# Side-chain swaps in a minibinder against a MarR family regulator

The site on this DNA-binding MarR family transcriptional regulator from Actinomycetes poses a problem of mixed chemistry. Small and nonpolar side chains on its helices lie among histidines, a glutamate and a polar, charged loop, so a binder must bury hydrophobic surface without stranding polar groups.

Target sequence: MTQWLDEDEMAAWLPLIRIVHALPQELDRKLREEVGIPHNYYGMLATLSSQPDRTLTMGDLARLTASSPSRLSHAITALEQRGWVARRQCGEDKRRQFVTLTDDGLAMLEEVAPSHVAHVRQLVFDRLTPEQVRQLAAIGSAIVGNAELGEA

Starting binder, 71 residues: ESAEEWVSRIERKLAESGASDREKAFRMLFGWMYLYPALGISAEEAKERLRRFADTLKDPKYAEMLREAVR

Predicted complex (target, then binder):
């Protein structure tokens, strides 16, 4: 027997789904306007910057950014054309490539970071009370603790 | 290598690097926003790690930038 969502669950579900669809689109729109890339490309660059040599294998970068290999390869090609990353092959296996954030890529990240954080605050956190922020953290953690969602 | 071991290695290598305190601070902030969550490091643990990393910086402007981010 199907357990349909009740009224309270539905009232929570609808705004959640709207956030899931609308929030990435708003982040993408502003970042494309400012620096010509979507938010997921920005996240790939930020992830690289956190490494000591600003370098990861393509495999590790794909895992950390929840990207398919083909989507990541496409993104890295575009970022390389911008001069923000550089690739090098690890041995003779083309699938074992290193990607390094360039100095220009790091400078772009540093330039944009304050505006990007302000945008995240405007979209989400400035609208919430401190209690609501704590509740959101607890709710998000509970949902993402599902291994299938936390690994996507 | 566990997530905690990985981030400890990153933190140590960055602290020991020749990067400026400004660069170190920004790279730790990017890790705070993008790396630690991807590795499943709790917000509480990540906050403590950033505070400890701030103590390794010599320029108080950038040490405070990290502390403010995790207040």
């Amino acid at each position: 027997m199907t357990q349909w969502l009740d009224e309270d669950e539905m009232a929570a579900w609808l705004p959640l789904i709207r956030i899931v669809h609308a929030l990435p689109q708003e982040l993408d729109r502003k970042l494309r306007e400012e620096v010509g890339i979507p938010h997921n490309y920005y996240g790939m660059l930020a992830t690289l910057s956190s490494q000591p040599d600003r370098t990861l294998t393509m495999g590790d970068l794909a895992r950390l950014t929840a990207s398919s290999p083909s989507r990541l390869s496409h993104a890295i090609t575009a970022l390389e054309q911008r001069g923000w990353v550089a690739r090098r092959q690890c041995g003779e296996d083309k699938r074992r490539q290193f990607v390094t954030l360039t100095d220009d890529g790091l400078a772009m990240l540093e330039e944009v970071a304050p505006s990007h954080v302000a945008h995240v605050r405007q979209l989400v956190f400035d609208r919430l009370t401190p209690e609501q922020v704590r509740q959101l953290a607890a709710i998000g953690s509970a949902i993402v603790g599902n291994a299938e969602l936390g690994e996507a | 290598e566990s997530a905690e071991e990985w981030v400890s290695r990153i933190e140590r290598k960055l602290a020991e690097s020749g990067a400026s305190d400004r660069e170190k601070a920004f790279r730790m902030l990017f890790g705070w926003m993008y790396l630690y969550p991807a590795l499943g490091i709790s917000a509480e643990e990540a906050k403590e790690r950033l505070r400890r990393f701030a103590d390794t910086l010599k320029d108080p402007k950038y040490a405070e930038m990290l502390r403010e981010a995790v207040r």

All structures and binding changes here come from computation, not from experiment. The binder meets the target mainly through its second helix, with a few contacts from the first. Each mutant is built on and compared with the baseline, the best design up to that point.

## 1. R27Q and F30V

Swapping R27Q and F30V together sharply reduces predicted binding. In the baseline, binder Arg27 hydrogen-bonds to the backbone of target Ser49 and Gln51, while binder Phe30 rests against target Ala46, Leu109, Glu110 and Ala113. Both replacements are smaller, and the mutant has no reliable bound structure, so their effects cannot be separated.

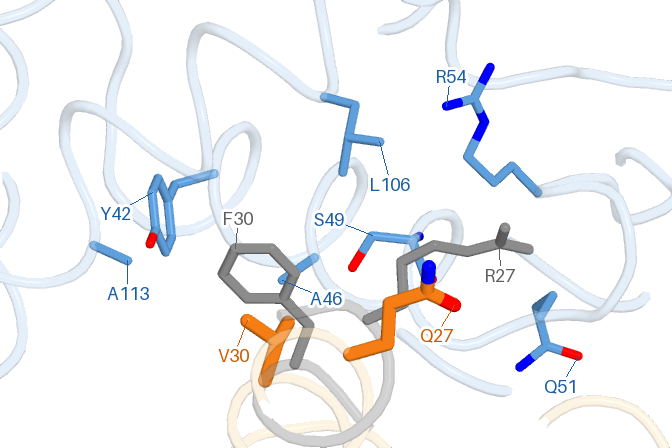
R27Q and F30V near target Ala46, Ser49, Gln51 and Ala113, with old side chains gray, new ones orange and target residues blue. Throughout, dashed lines are the polar contacts of just the one model drawn; a bond that most other predictions lack is treated as absent in the text.

## 2. E23K and Y34M

With E23K and Y34M, computed binding goes far down. Binder Glu23 forms a salt bridge with target Arg54, which lysine would probably repel. Binder Tyr34 hydrogen-bonds to target His39 and His116, and methionine has no hydroxyl to do so. Either could explain why the complex becomes uncertain.

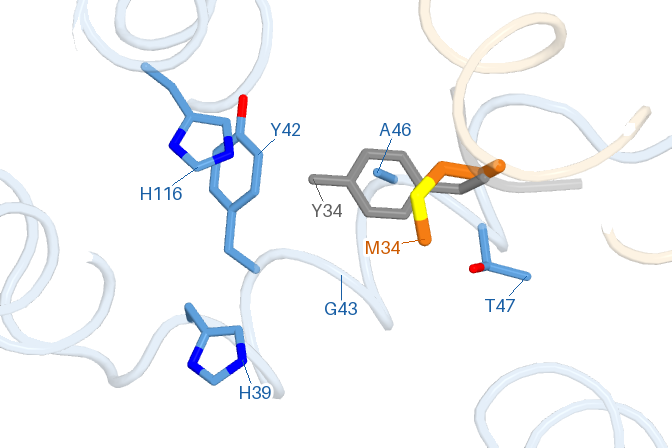
Y34M beside target His39, Tyr42 and His116.

## 3. Y34T

Y34T alone lowers predicted affinity. Binder Tyr34 lies along target Tyr42, Gly43 and Ala46 and reaches both histidines, whereas threonine touches only target Ala46 and Thr47. Its hydroxyl is apparently too close to the backbone to make those hydrogen bonds. Added contacts from binder Arg22 and Phe26 do not compensate.

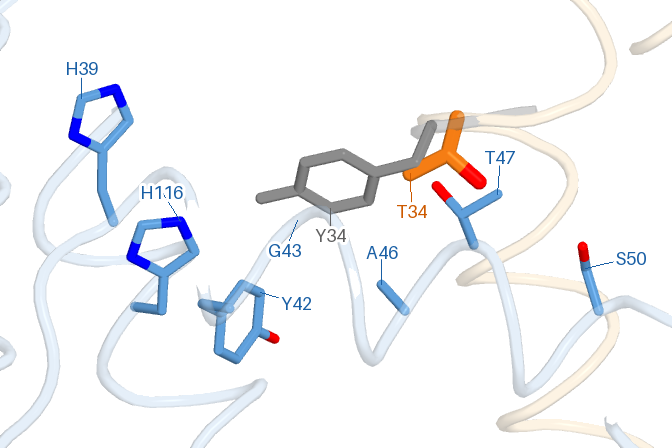
Y34T with target His39, Ala46, Thr47 and His116.

## 4. G31P and A38G

The pair G31P and A38G is expected to hurt badly. Binder Gly31 only grazes target Ser50, and binder Ala38 contacts target Leu64. Proline tends to kink a helix and glycine to loosen it, so the lack of a dependable docking may reflect damage to the second helix.

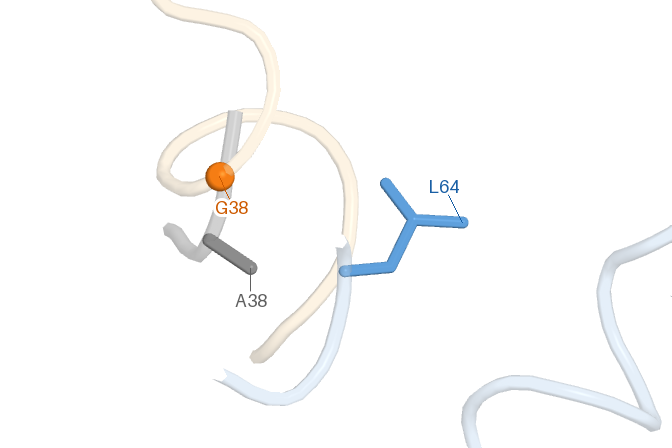
A38G opposite target Leu64.

## 5. F26L and L35R

Predicted affinity falls steeply with F26L and L35R, and no binding mode emerges clearly. The first swap removes a binder ring lying against target Glu110. The second puts a charge where binder Leu35 meets target Ser50 and Leu64. Both are plausible causes.

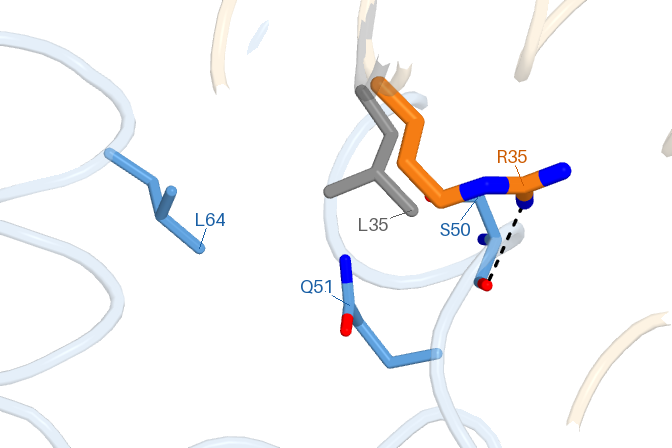
L35R near target Ser50, Gln51 and Leu64.

## 6. F26R

F26R greatly reduces predicted binding. Arginine might seem a natural partner for target Glu110, yet the mutant cannot be placed with confidence. Binder Arg22 already pairs with that glutamate, and the flat, uncharged face of binder Phe26 may matter more than a second positive charge.

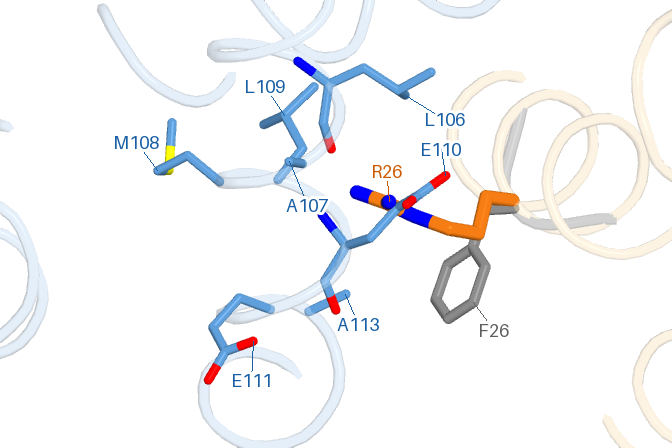
F26R, laid onto the earlier design's pose, near target Leu109, Glu110 and Ala113.

## 7. L35I

On swapping L35I, computed binding goes down sharply and the bound arrangement becomes unreliable. Isoleucine matches leucine in size but branches next to the backbone. That shape may fit the helix, or the surface of target Ser50 and Leu64, less well.

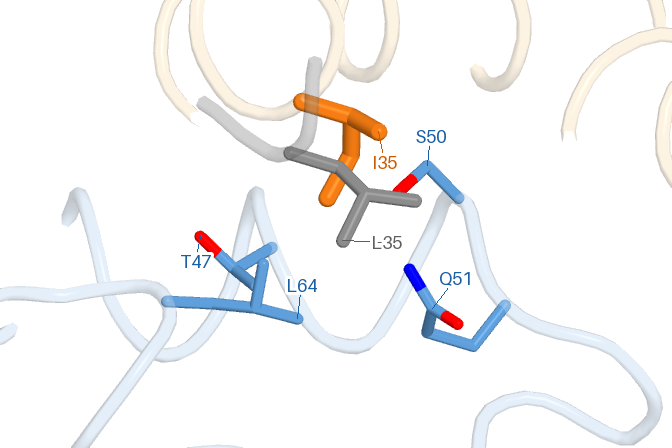
L35I with target Thr47, Ser50 and Leu64.

## 8. R27H

R27H causes a large fall in predicted affinity, leaving no trustworthy complex. Binder Arg27 extends past target Ser49 and Arg54 and hydrogen-bonds to the backbone at the start of the target loop. Histidine is shorter and mostly neutral, and probably cannot reproduce those bonds.

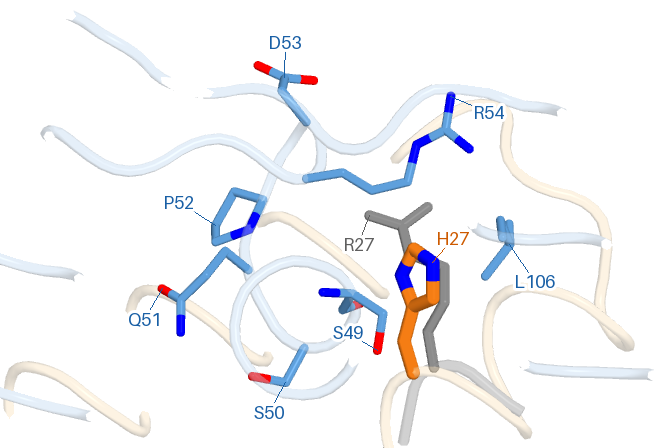
R27H beside target Ser49, Gln51 and Arg54.

## 9. F26K

F26K is expected to hurt severely. As with arginine, a flexible cation replaces the ring next to target Glu110, and the docking is unresolved. The two results suggest that opposite charge is no substitute for packing here.

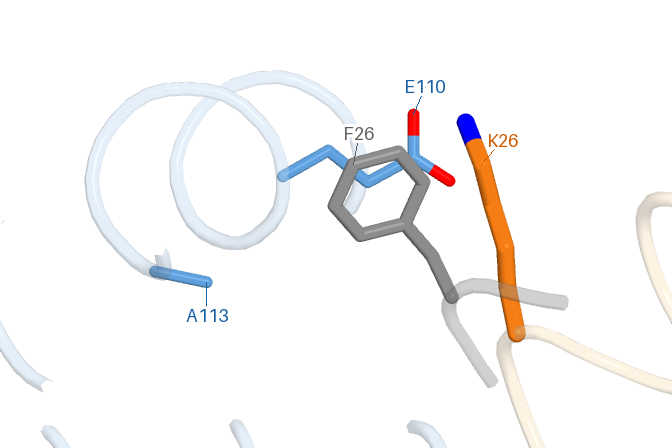
F26K with target Glu110 and Ala113.

## 10. Y34A

Predicted binding is reduced by Y34A. Like threonine, alanine reaches only target Ala46 and Thr47, giving up both histidine hydrogen bonds, although binder Phe30 gains a contact with target Ser49. The similar outcomes suggest that the tyrosine's reach is what is missed.

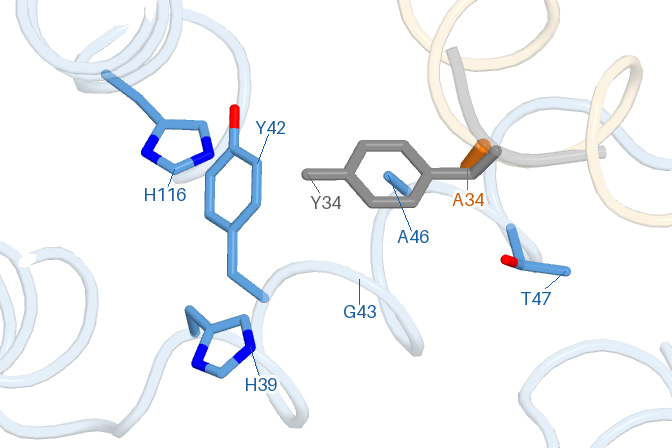
Y34A near target His39, Ala46, Thr47 and His116.

## 11. W6Y

With W6Y, predicted affinity rises greatly. Binder Trp6, in the first helix, leans on target Leu64; tyrosine instead hydrogen-bonds to target Gln51. A directional bond to the loop seems to be worth more than the hydrophobic contact it replaces. This mutant becomes the baseline.

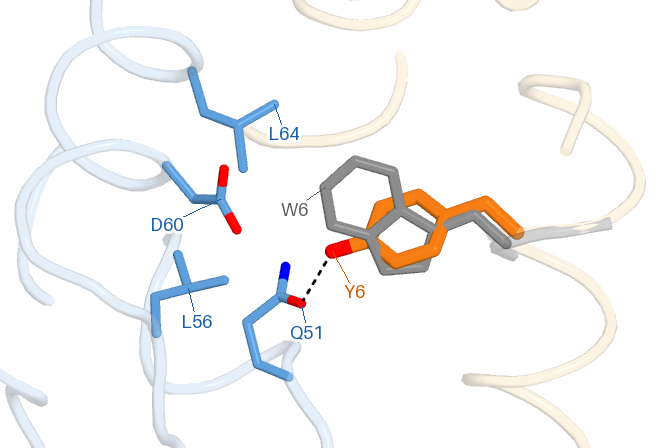
W6Y with target Gln51, Asp60 and Leu64.

## 12. F30Y

F30Y sends computed binding far down, with no convincing placement on the target. Binder Phe30 occupies a largely nonpolar patch that includes target Ala46, Leu109 and Ala113. The added hydroxyl may crowd this patch or be buried without a partner.

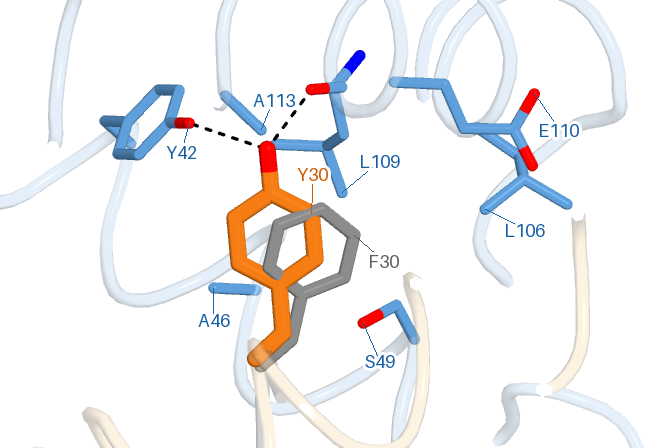
F30Y among target Ala46, Leu109, Glu110 and Ala113.

## 13. I10A and W32M

Together, I10A and W32M improve predicted binding. Binder Ala10 touches target Pro52 just as isoleucine does, and neither residue at binder position 32 makes a lasting target contact. The contacts therefore do not explain the gain or assign it to one swap. Both are carried into the baseline.

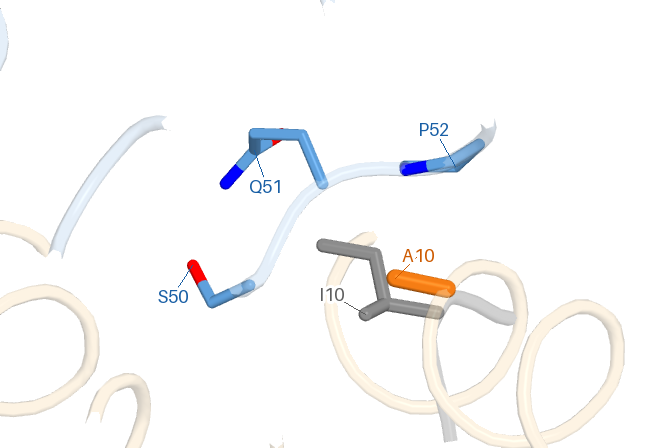
I10A next to target Gln51 and Pro52.

## 14. A10V and R27S

Combining A10V with R27S strongly lowers predicted affinity. Binder Val10 still meets target Pro52. Binder Ser27 keeps the bond to the target Ser49 backbone but loses the one to Gln51, along with the Arg54 and Leu106 contacts that arginine makes in this baseline. Binder Phe30 and Tyr34 also slip from target Glu110 and His39, respectively. R27S is the likelier cause, though it is not isolated.

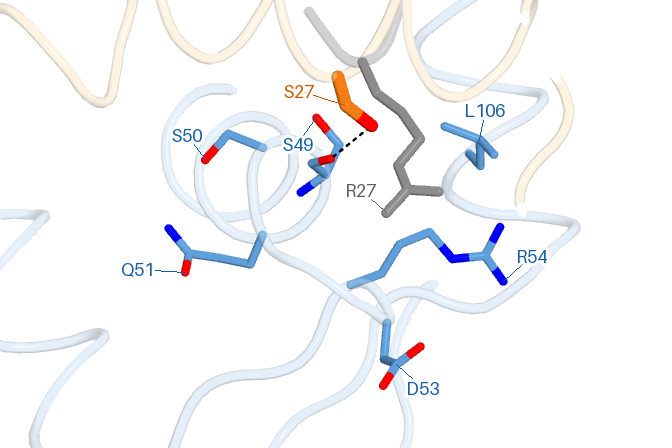
R27S with target Ser49, Gln51, Arg54 and Leu106.

## 15. R27Y

Predicted binding is much reduced by R27Y, and the complex is poorly defined. Tyrosine is long, but its rigid ring and single hydroxyl are probably a poor replacement for a flexible arginine that donates hydrogen bonds to two target backbone sites.

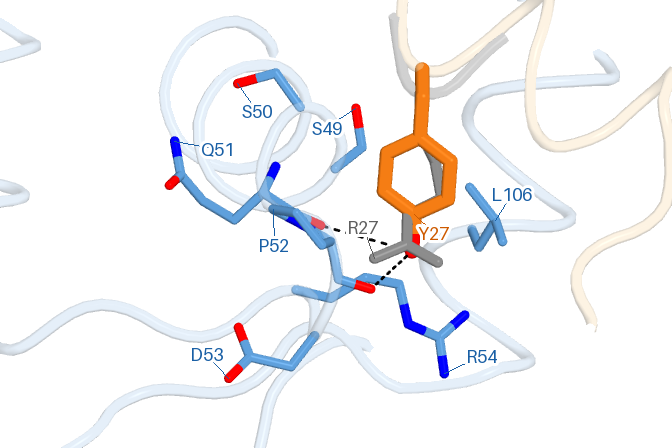
R27Y near target Ser49, Gln51 and Arg54.

## 16. L35F

Computed binding goes up with L35F. Binder Phe35 keeps leucine's contacts with target Ser50 and Leu64 and adds Gln51. The broader ring appears to cover this surface more fully, without isoleucine's branch near the backbone. The swap joins the baseline.

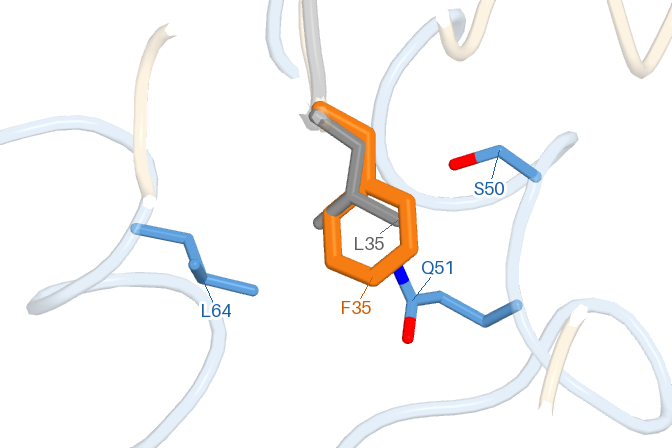
L35F against target Ser50, Gln51 and Leu64.

## 17. F26Y and F30L

F26Y with F30L leaves predicted binding essentially unchanged. Binder Tyr26 holds target Glu110 and adds Ala113. Binder Leu30 keeps target Ala46 and Leu109 and gains Tyr42, but releases Glu110 and Ala113. One swap may offset the other, with position 26 staying aromatic and position 30 nonpolar. Neither is carried forward.

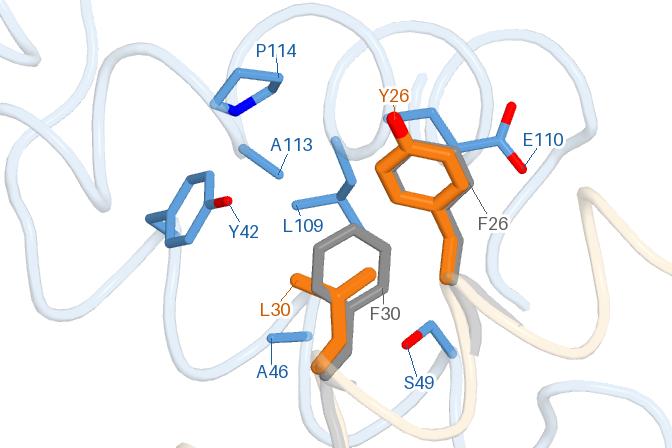
F30L and F26Y with target Tyr42, Ala46, Leu109, Glu110 and Ala113.

## 18. F26M and R27G

Predicted affinity falls a long way with F26M and R27G. Binder Met26 still contacts target Glu110, but Gly27 merely brushes target Ser49 and Ser50. Binder Tyr6 switches its hydrogen bond from target Gln51 to Asp60, while binder Ala10 and Phe30 lose target Pro52 and Glu110, respectively. This suggests a shift away from the loop once the arginine is gone, though F26M may contribute.

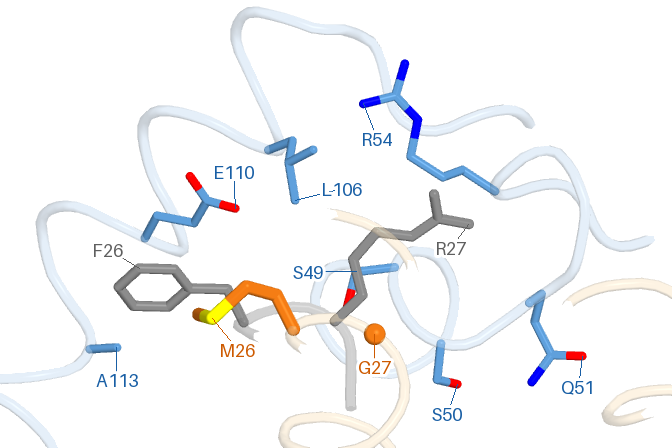
R27G and F26M near target Ser49, Gln51, Arg54 and Glu110.

## 19. F26I and F35L

The swaps F26I and F35L are expected to hurt greatly. Returning to binder Leu35 forfeits the target Gln51 contact and undoes an earlier gain. Binder Ile26 still touches target Glu110, but binder Phe30 no longer does, and binder Tyr34 loses its packing against target His39. The size of the drop suggests that removing the ring at position 26 also costs something.

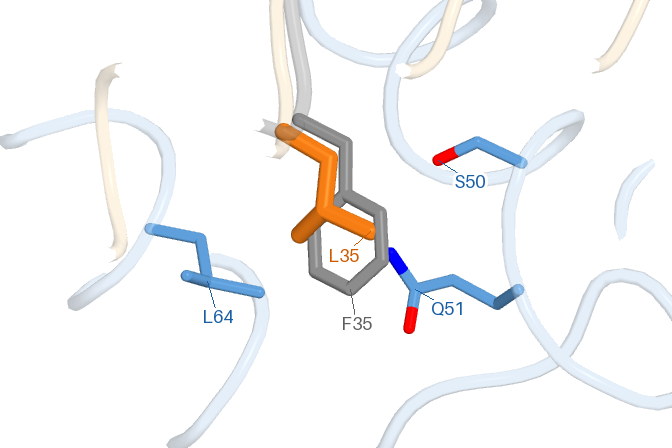
F35L with target Ser50, Gln51 and Leu64.

## What the predictions favor

The best design is mutant 16, carrying W6Y, I10A, W32M and L35F. Its predicted binding is greatly improved over the start, and its interface is modelled with confidence.

Final binder: ESAEEYVSRAERKLAESGASDREKAFRMLFGMMYFYPALGISAEEAKERLRRFADTLKDPKYAEMLREAVR

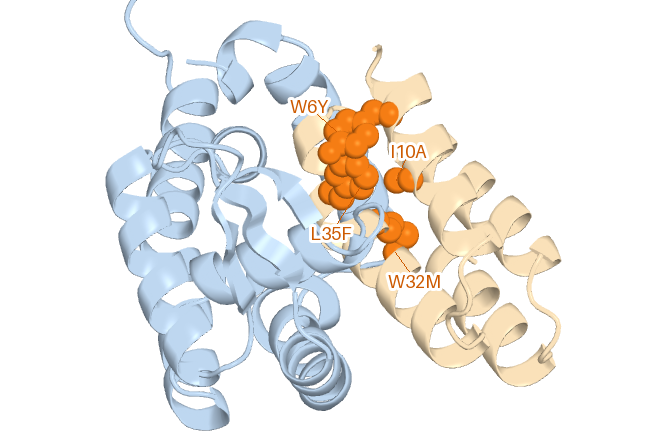
The final complex, with the target pale blue, the binder pale orange and side chains that differ from the start as orange spheres.

The predictions favor a second helix with two long polar anchors: binder Arg27 for the backbone of target Ser49 and Gln51, and binder Tyr34 for target His39 and His116. Around them, they favor an aromatic ring at position 26, a nonpolar side chain at 30 (phenylalanine, or leucine when paired with Tyr26) and phenylalanine at 35. On the first helix, binder Tyr6 supplies a hydrogen bond to target Gln51. The binder's Arg22 and Glu23 salt bridges to target Glu110 and Arg54 persist but are not tested alone, and Ala10 and Met32 are supported only as a pair.

The changes to avoid, on these predictions, are replacing Arg27, shortening Tyr34, and introducing a positive charge at 26, a hydroxyl on the ring at 30 or isoleucine at 35. Adding proline and glycine together within the second helix is also disfavored.